# A nanobody and a Flavobacteriaceae cytochrome c domain-containing protein

Our starting design is a nanobody that rests its CDR loops against a largely helical surface of its target, a cytochrome c domain-containing protein from Flavobacteriaceae. Every structure and outcome here is a computational prediction, with no assay behind it.

The target: MKSINIPILLLSLIILSGCSNDSQSDLVEEQNPGASVTYSNTIQAIINNNCVGCHSNPPRNGAPFPLSNFDEVSTRANSGQLLRAISRQTGEPRAMPPSGRLPQATIDLVEQWIDEGLQEN

The starting nanobody: AVQLQASGGGFVQPGGSLRLSCAASGFTISTGYMGWFRQAPGKEREFVSSILTGILYTQYADSVKGRFTISRDNSKNTVYLQMNSLRAEDTATYYCAKKNYRGYGTSNYYWGQGTQVTVSS

A model of the two together, with the target as the first chain:
Amino acid sequence: MKSINIPILLLSLIILSGCSNDSQSDLVEEQNPGASVTYSNTIQAIINNNCVGCHSNPPRNGAPFPLSNFDEVSTRANSGQLLRAISRQTGEPRAMPPSGRLPQATIDLVEQWIDEGLQEN
Amino acid sequence: AVQLQASGGGFVQPGGSLRLSCAASGFTISTGYMGWFRQAPGKEREFVSSILTGILYTQYADSVKGRFTISRDNSKNTVYLQMNSLRAEDTATYYCAKKNYRGYGTSNYYWGQGTQVTVSS
């Protein structure tokens, strides 16, 4: 997706009025982007659904550490390890998850959580 | 309002160096996602580098790794891109950007005005 052109297209759609059926806004409707991203409201589910199968306590399948609670996840987020790993392309060494890269919108939520100070609740 | 003022572009011979600056106003850069993108004539705007300023997490496009360095100075509310070992293919308009975490299909970036970098013998 070419994010550079989206602002211009959105401005054009506003001027043209009533022509927008942006399916991406439908995909993010359950998220409240005006609210802060916290571990409990967002990140816990992302980690549990995508990472805890191997990053359990104790870790499995060669995972080097658990990601089973807020302290463990926030430690890896604060160091940059979490974002670096999930940002790699599928197939790169140490790209996570091994099964394939998460959607960029999901990665952006992790990035937002880090930017907003790693809030638990 | 969020404003980003990019500067420092110019003409340089291959192998030379330039330092781009992005002065921010309307927010502090002590946290946040700041990035550099570039657009050469006839090409799409492409990612160059980013910094998540709160934890100093940096990323680089493969084409610039080892030659470009992103950094920040909180006291000047400014992000920099140090460009070394410049090549003809680095010729482009360079844009500073701040990521905006808005849902419901809103833009992902605030953009500054570009600064032209021309690498030619």
């Amino acid at each position: 997706m070419k994010s550079i052109n989206i602002p211009i297209l959105l401005l054009s759609l506003i001027i043209l009025s009533g022509c927008s059926n942006d399916s991406q806004s439908d995909l993010v409707e359950e998220q409240n982007p005006g609210a802060s991203v916290t571990y409990s409201n967002t990140i816990q589910a992302i980690i549990n659904n995508n990472c805890v199968g191997c990053h359990s306590n104790p870790p499995r399948n060669g995972a080097p550490f658990p990601l089973s609670n807020f302290d463990e996840v926030s430690t890896r987020a604060n160091s940059g390890q979490l974002l670096r790993a999930i940002s790699r392309q599928t197939g790169e060494p140490r790209a996570m998850p091994p099964s394939g890269r998460l959607p960029q919108a999901t990665i952006d939520l992790v990035e937002q959580w880090i930017d907003e100070g790693l809030q638990e609740n | 309002a969020v404003q980003l003022q990019a500067s420092g572009g110019g003409f340089v011979q291959p192998g030379g160096s330039l330092r781009l600056s992005c002065a921010a106003s309307g927010f502090t850069i002590s946290t946040g996602y700041m990035g550099w993108f570039r657009q050469a004539p006839g090409k799409e705007r492409e990612f160059v580098s980013s910094i998540l300023t709160g934890i100093l997490y940096t990323q680089y496009a493969d084409s610039v790794k080892g030659r470009f360095t992103i950094s920040r100075d909180n006291s000047k509310n400014t992000v920099y891109l140090q460009m070394n070992s410049l090549r003809a293919e680095d010729t482009a308009t360079y844009y500073c950007a701040k990521k905006n975490y808005r849902g419901y299909g809103t833009s992902n970036y605030y953009w500054g005005q570009g600064t032209q970098v021309t690498v030619s013998s």

Numbering runs sequentially along each chain, without an antibody scheme. In CDR1, the backbone of Gly32 hydrogen-bonds to target Asp115, and Tyr33 leans on target Glu111. In CDR2, Leu52 and Ile55 meet target Ile114, while Tyr57 covers target Gly80, Leu83 and Arg84. From CDR3, Lys99 forms salt bridges with target Asp108 and Glu111, Tyr101 lies along target Glu111, Gln112 and Asp115, and Tyr104 hydrogen-bonds to the backbone of target Gln31.

Each variant is built on the best design so far, the incumbent, and compared with it.

## G54R

Let's talk about G54R. It is predicted to help binding. Gly54, in CDR2, has no lasting contact, whereas arginine hydrogen-bonds to the backbone of target Ile114 and rests against target Gly117. A helix ends here, and its exposed carbonyls plausibly suit a positive hydrogen-bond donor. The nanobody also shifts, and its Tyr57 gains a hydrogen bond to target Ser87. We carry G54R forward.

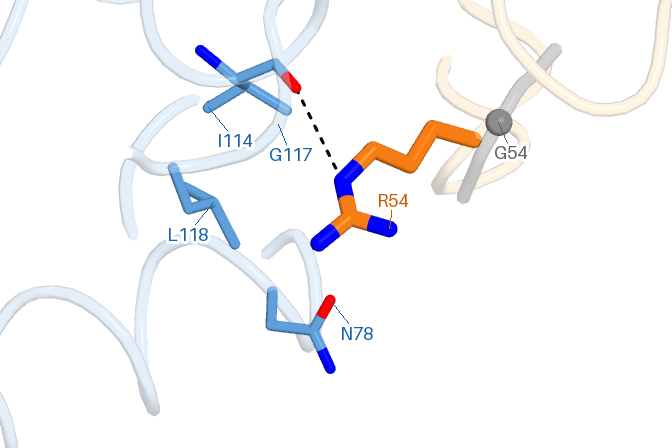
G54R, with the old side chain gray, the new one orange, and target Asn78, Ile114, Gly117 and Leu118 blue. These views use one predicted model apiece and draw its polar contacts as dashes; a bond that most other predictions lack is treated as absent in the text.

## G32Y/I55L

With G32Y/I55L, the binder is expected to bind far less tightly. In the incumbent, Gly32 bonds through its backbone to target Asp115, and Ile55 sits against target Asn78 and Ile114. The variant cannot be placed reliably. Tyrosine may crowd the helix, or leucine may fit poorly, but we cannot separate the two.

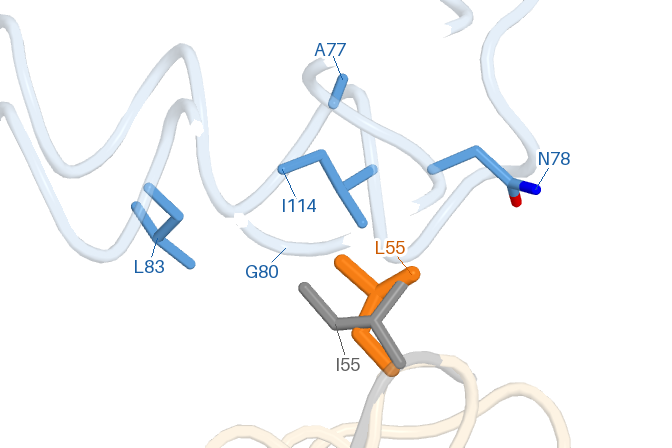
I55L, overlaid on the incumbent's pose, near target Ala77, Asn78, Gly80, Leu83 and Ile114.

## I55N/Y101A

The double substitution I55N/Y101A in the binder greatly weakens predicted binding, and no dependable pose emerges. Asparagine puts a polar amide where Ile55 meets the target's hydrophobic Ile114. Alanine removes both the hydroxyl that bonds to target Glu111 and the ring that covers target Gln112 and Asp115. Either loss could be responsible.

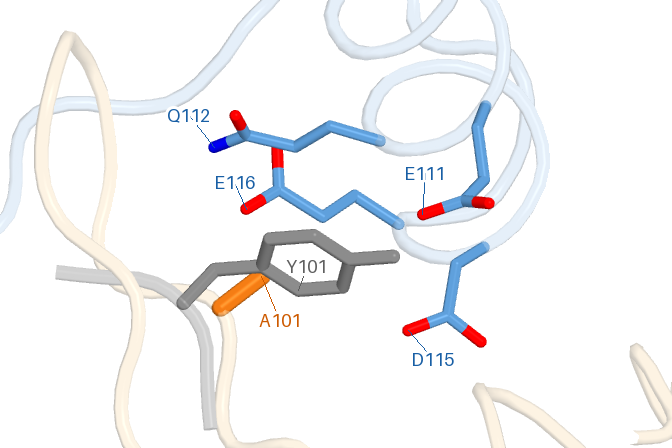
Y101A, overlaid on the incumbent's pose, with target Glu111, Gln112, Asp115 and Glu116.

## K99R

Against the target, the K99R variant is predicted to perform worse than the incumbent. At this stage, binder Lys99 pairs only with target Glu111, and arginine reaches Asp108 as well. But notice what goes missing: the hydrogen bonds from binder Gly32 to target Asp115 and from binder Tyr101 to target Glu111. The bulkier charged group seems to disturb its neighbours, so we keep lysine.

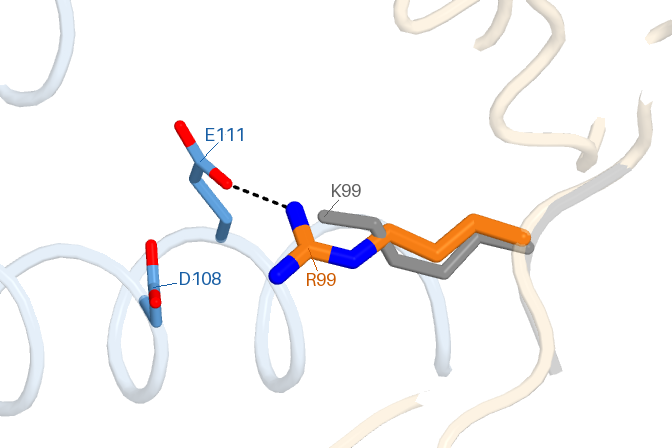
K99R beside target Asp108 and Glu111, with the incumbent overlaid on the variant's pose.

## I55M/Y101E

With I55M/Y101E in place, the modelled binder appears to underperform the incumbent by a wide margin. We have no trustworthy pose to inspect. Methionine replaces a branched side chain with a flexible one beside target Ile114, and glutamate replaces the Tyr101 ring with a negative charge facing target Glu111 and Asp115. Repulsion is plausible, though neither substitution is tested alone.

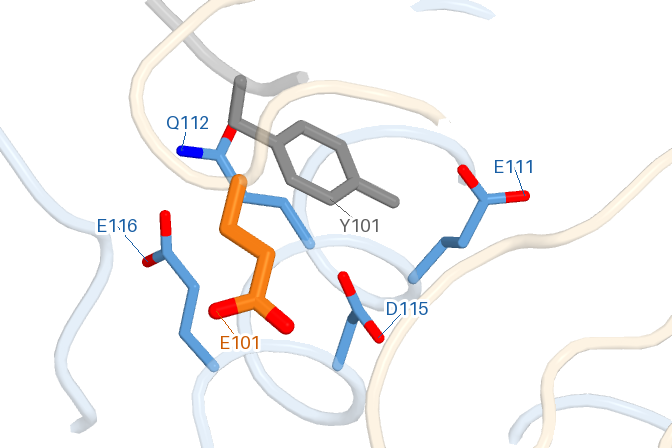
Y101E, superimposed on the incumbent's pose, with target Glu111, Gln112, Asp115 and Glu116.

## G32P/Y104L

Let's turn to G32P/Y104L. It hurts predicted binding. Proline has no backbone NH to donate, and it only grazes target Asp115, where glycine makes a hydrogen bond. Binder Tyr104 by now only brushes the target, around Ala35, Leu109 and Gln112 among others, and leucine just skims Leu109. The pose moves, and binder Tyr57 loses its bond to target Ser87. Proline is the natural suspect, but the pair doesn't prove it.

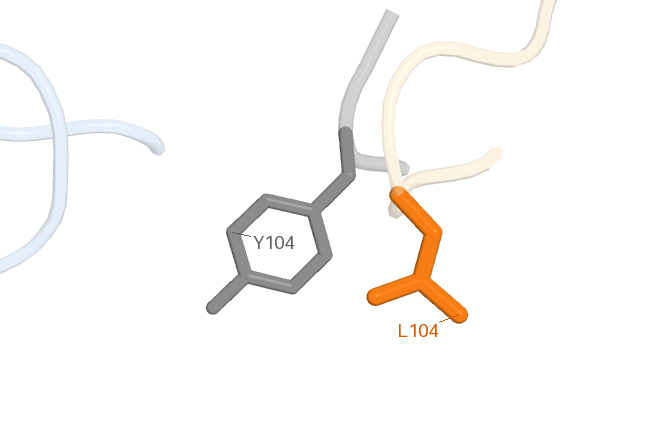
Y104L, with the incumbent overlaid on the variant's pose and no target residue near enough to draw.

## Y101T

With Y101T, the binder is expected to bind much less tightly, and its placement becomes uncertain. Now we see position 101 in isolation. Threonine keeps a hydroxyl, but is probably too short to bond to target Glu111 and too small to cover Gln112 and Asp115 as tyrosine does.

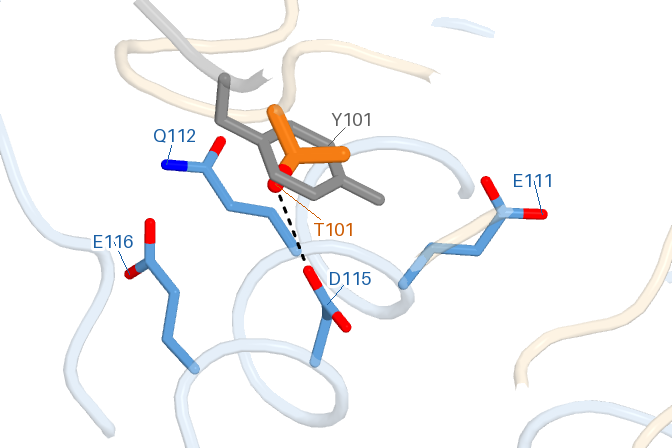
Y101T with target Glu111, Gln112, Asp115 and Glu116.

## R54E

The charge reversal R54E in the binder sharply weakens computed binding, leaving no convincing pose. Glutamate cannot donate arginine's hydrogen bond to the backbone of target Ile114. Since the starting glycine allows a pose without that bond, we can infer that negative charge is itself unwelcome at the end of this acidic helix.

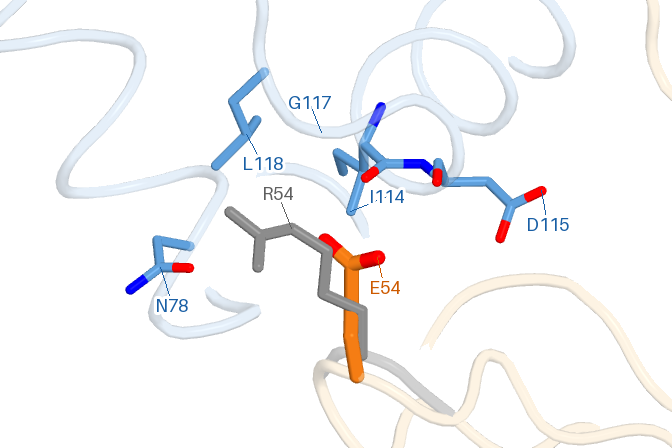
R54E, overlaid on the incumbent's pose, near target Asn78, Ile114, Asp115, Gly117 and Leu118.

## K99Y/Y101S

Against the target, the K99Y/Y101S variant is predicted to fare far worse than the incumbent. Both original side chains engage target Glu111, Lys99 by a salt bridge and Tyr101 by a hydrogen bond. The variant gives up the charge of one and the ring of the other, and finds no clear seat. A tyrosine at 99 apparently does not compensate.

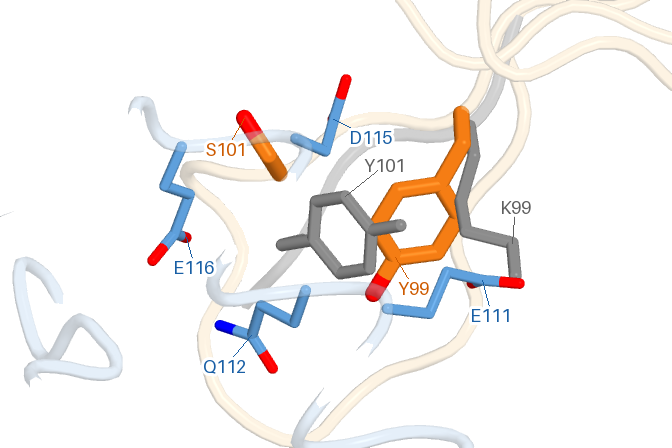
K99Y/Y101S, superimposed on the incumbent's pose, with target Glu111, Gln112, Asp115 and Glu116.

## Y57F/N108S

With Y57F/N108S in place, the binder is predicted to outbind the incumbent. Phenylalanine gives up the hydrogen bond to target Ser87, keeps the packing against Leu83 and Arg84, and adds Gly80. The binder's own residue 108, in CDR3, makes no persistent contact before or after.

The nanobody repositions, and target Asp108 gains a salt bridge from binder Lys99 and a hydrogen bond from binder Ser107. The ring may settle better without its hydroxyl, or serine may influence CDR3 indirectly. We cannot divide the credit, and both substitutions join G54R in the incumbent.

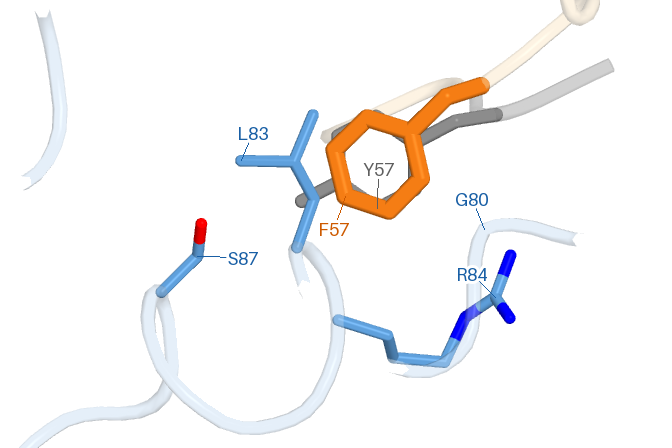
Y57F with target Gly80, Leu83, Arg84 and Ser87.

## R102Y

Let's talk about R102Y. It is predicted to hurt binding. Arg102, in CDR3, makes a backbone-to-backbone hydrogen bond with target Asn32, while tyrosine bonds to target Glu116 instead. As the pose changes, binder Tyr101 loses its hydrogen bond to target Glu111, and binder Tyr104 loses the packing it now has against target Ala35. The new contact may pull the loop out of a better arrangement.

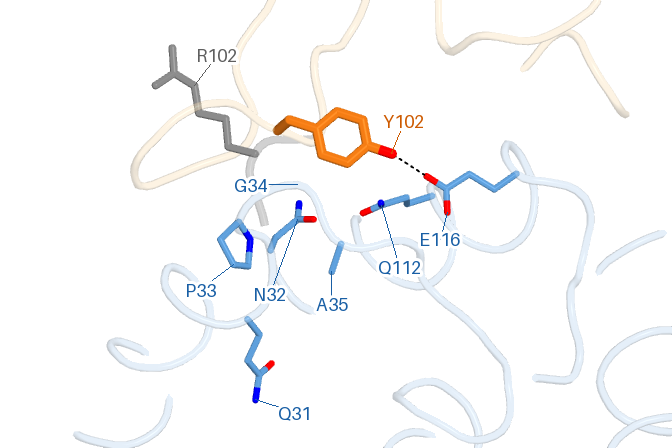
R102Y with target Gln31 through Ala35, Gln112 and Glu116.

## K99Y

With K99Y alone, the binder is expected to bind far less tightly. Lysine bridges target Asp108 and Glu111, whereas the tyrosine variant has no reliable pose, even with binder Tyr101 intact. A bulky neutral ring presumably cannot stand in for a positive charge between these carboxylates.

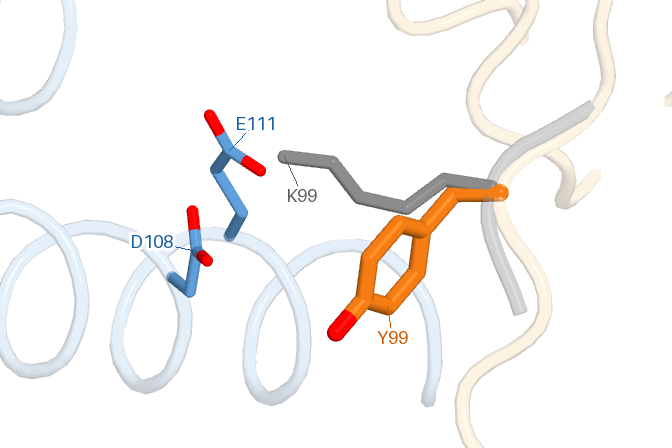
K99Y, overlaid on the incumbent's pose, beside target Asp108 and Glu111.

## R102A

The truncation R102A in the binder leaves predicted binding about as it is. The backbone bond to target Asn32 disappears, alanine finds no regular partner, and the shifted binder's Tyr104 again comes away from target Ala35. Those contacts therefore look dispensable, which suggests that R102Y suffers from something else, perhaps the lost bond from binder Tyr101. The incumbent stays, with Arg102.

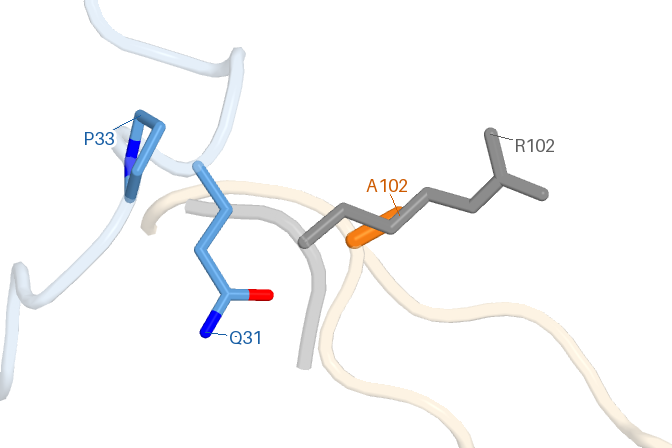
R102A with target Gln31 and Pro33.

## S107T

Against the target, the S107T variant is computed to perform better than the incumbent. In CDR3, serine hydrogen-bonds to target Asp108, while threonine, with its extra methyl group, nestles against it. The pose adjusts, and binder Leu52 gains packing against target Glu111. Meanwhile, binder Arg54 trades the backbone of target Ile114 for that of Asp115, and binder Tyr104 leaves target Ala35. A closer overall fit along the helix may explain the gain. We carry S107T forward.

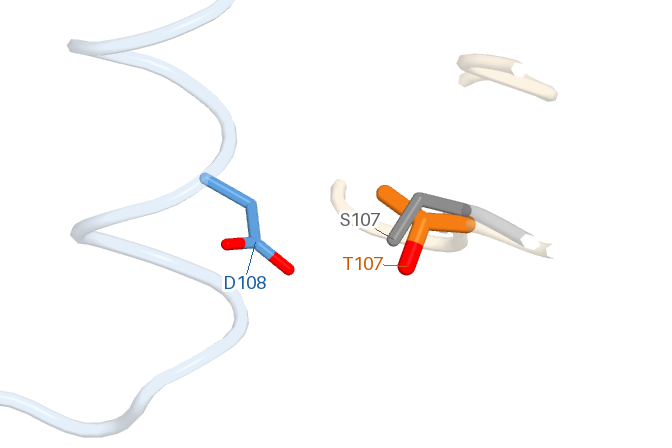
S107T beside target Asp108.

## G105I

With G105I in place, the modelled binder appears roughly to match the incumbent. Gly105, in CDR3, only skims target Ala105, Asp108 and Leu109, and isoleucine makes no sustained contact. The pose shifts and binder Thr107 comes off target Asp108 at no evident cost, so that contact alone may not explain threonine's advantage. We keep glycine.

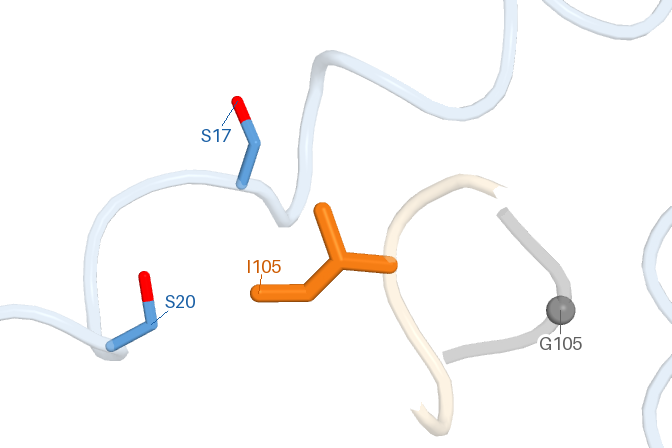
G105I with target Ser17 and Ser20, the incumbent overlaid on the variant's pose.

## G54R/Y57F/S107T/N108S

The best design of the series carries G54R/Y57F/S107T/N108S. Its predicted binding ranks far above that of the start, though the modelled interface is only moderately certain.

Its sequence: AVQLQASGGGFVQPGGSLRLSCAASGFTISTGYMGWFRQAPGKEREFVSSILTRILFTQYADSVKGRFTISRDNSKNTVYLQMNSLRAEDTATYYCAKKNYRGYGTTSYYWGQGTQVTVSS

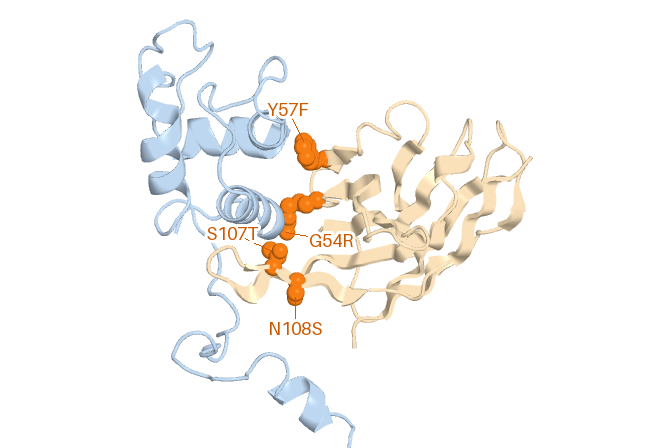
The whole final complex, with the target pale blue, the binder pale orange, and the G54R/Y57F/S107T/N108S side chains as orange spheres.

So what does this target want? The predictions favor a binder that complements the acidic helix bearing Asp108, Glu111 and Asp115. On the binder, that means lysine at 99 for the salt bridges, tyrosine at 101 for both packing and hydrogen bonding, and arginine at 54 to meet the backbone where the helix ends. Threonine is preferred to serine at 107.

Around that core, the favored design keeps Gly32 bonded to target Asp115, Tyr33 against target Glu111, and hydrophobic Leu52 and Ile55 on target Ile114. Its aromatic Phe57 covers target Leu83 and Arg84. The evidence here is softer, since binder positions 32, 55, 57 and 108 change only in pairs, and 33 and 52 are never varied.

The predictions argue against negative charge at binder position 54, a small side chain at 101, arginine or tyrosine at 99, and tyrosine at 102. They tolerate alanine at 102 and isoleucine at 105 without rewarding them, and they disfavor new contacts that come at the cost of the hydrogen bond between binder Tyr101 and target Glu111.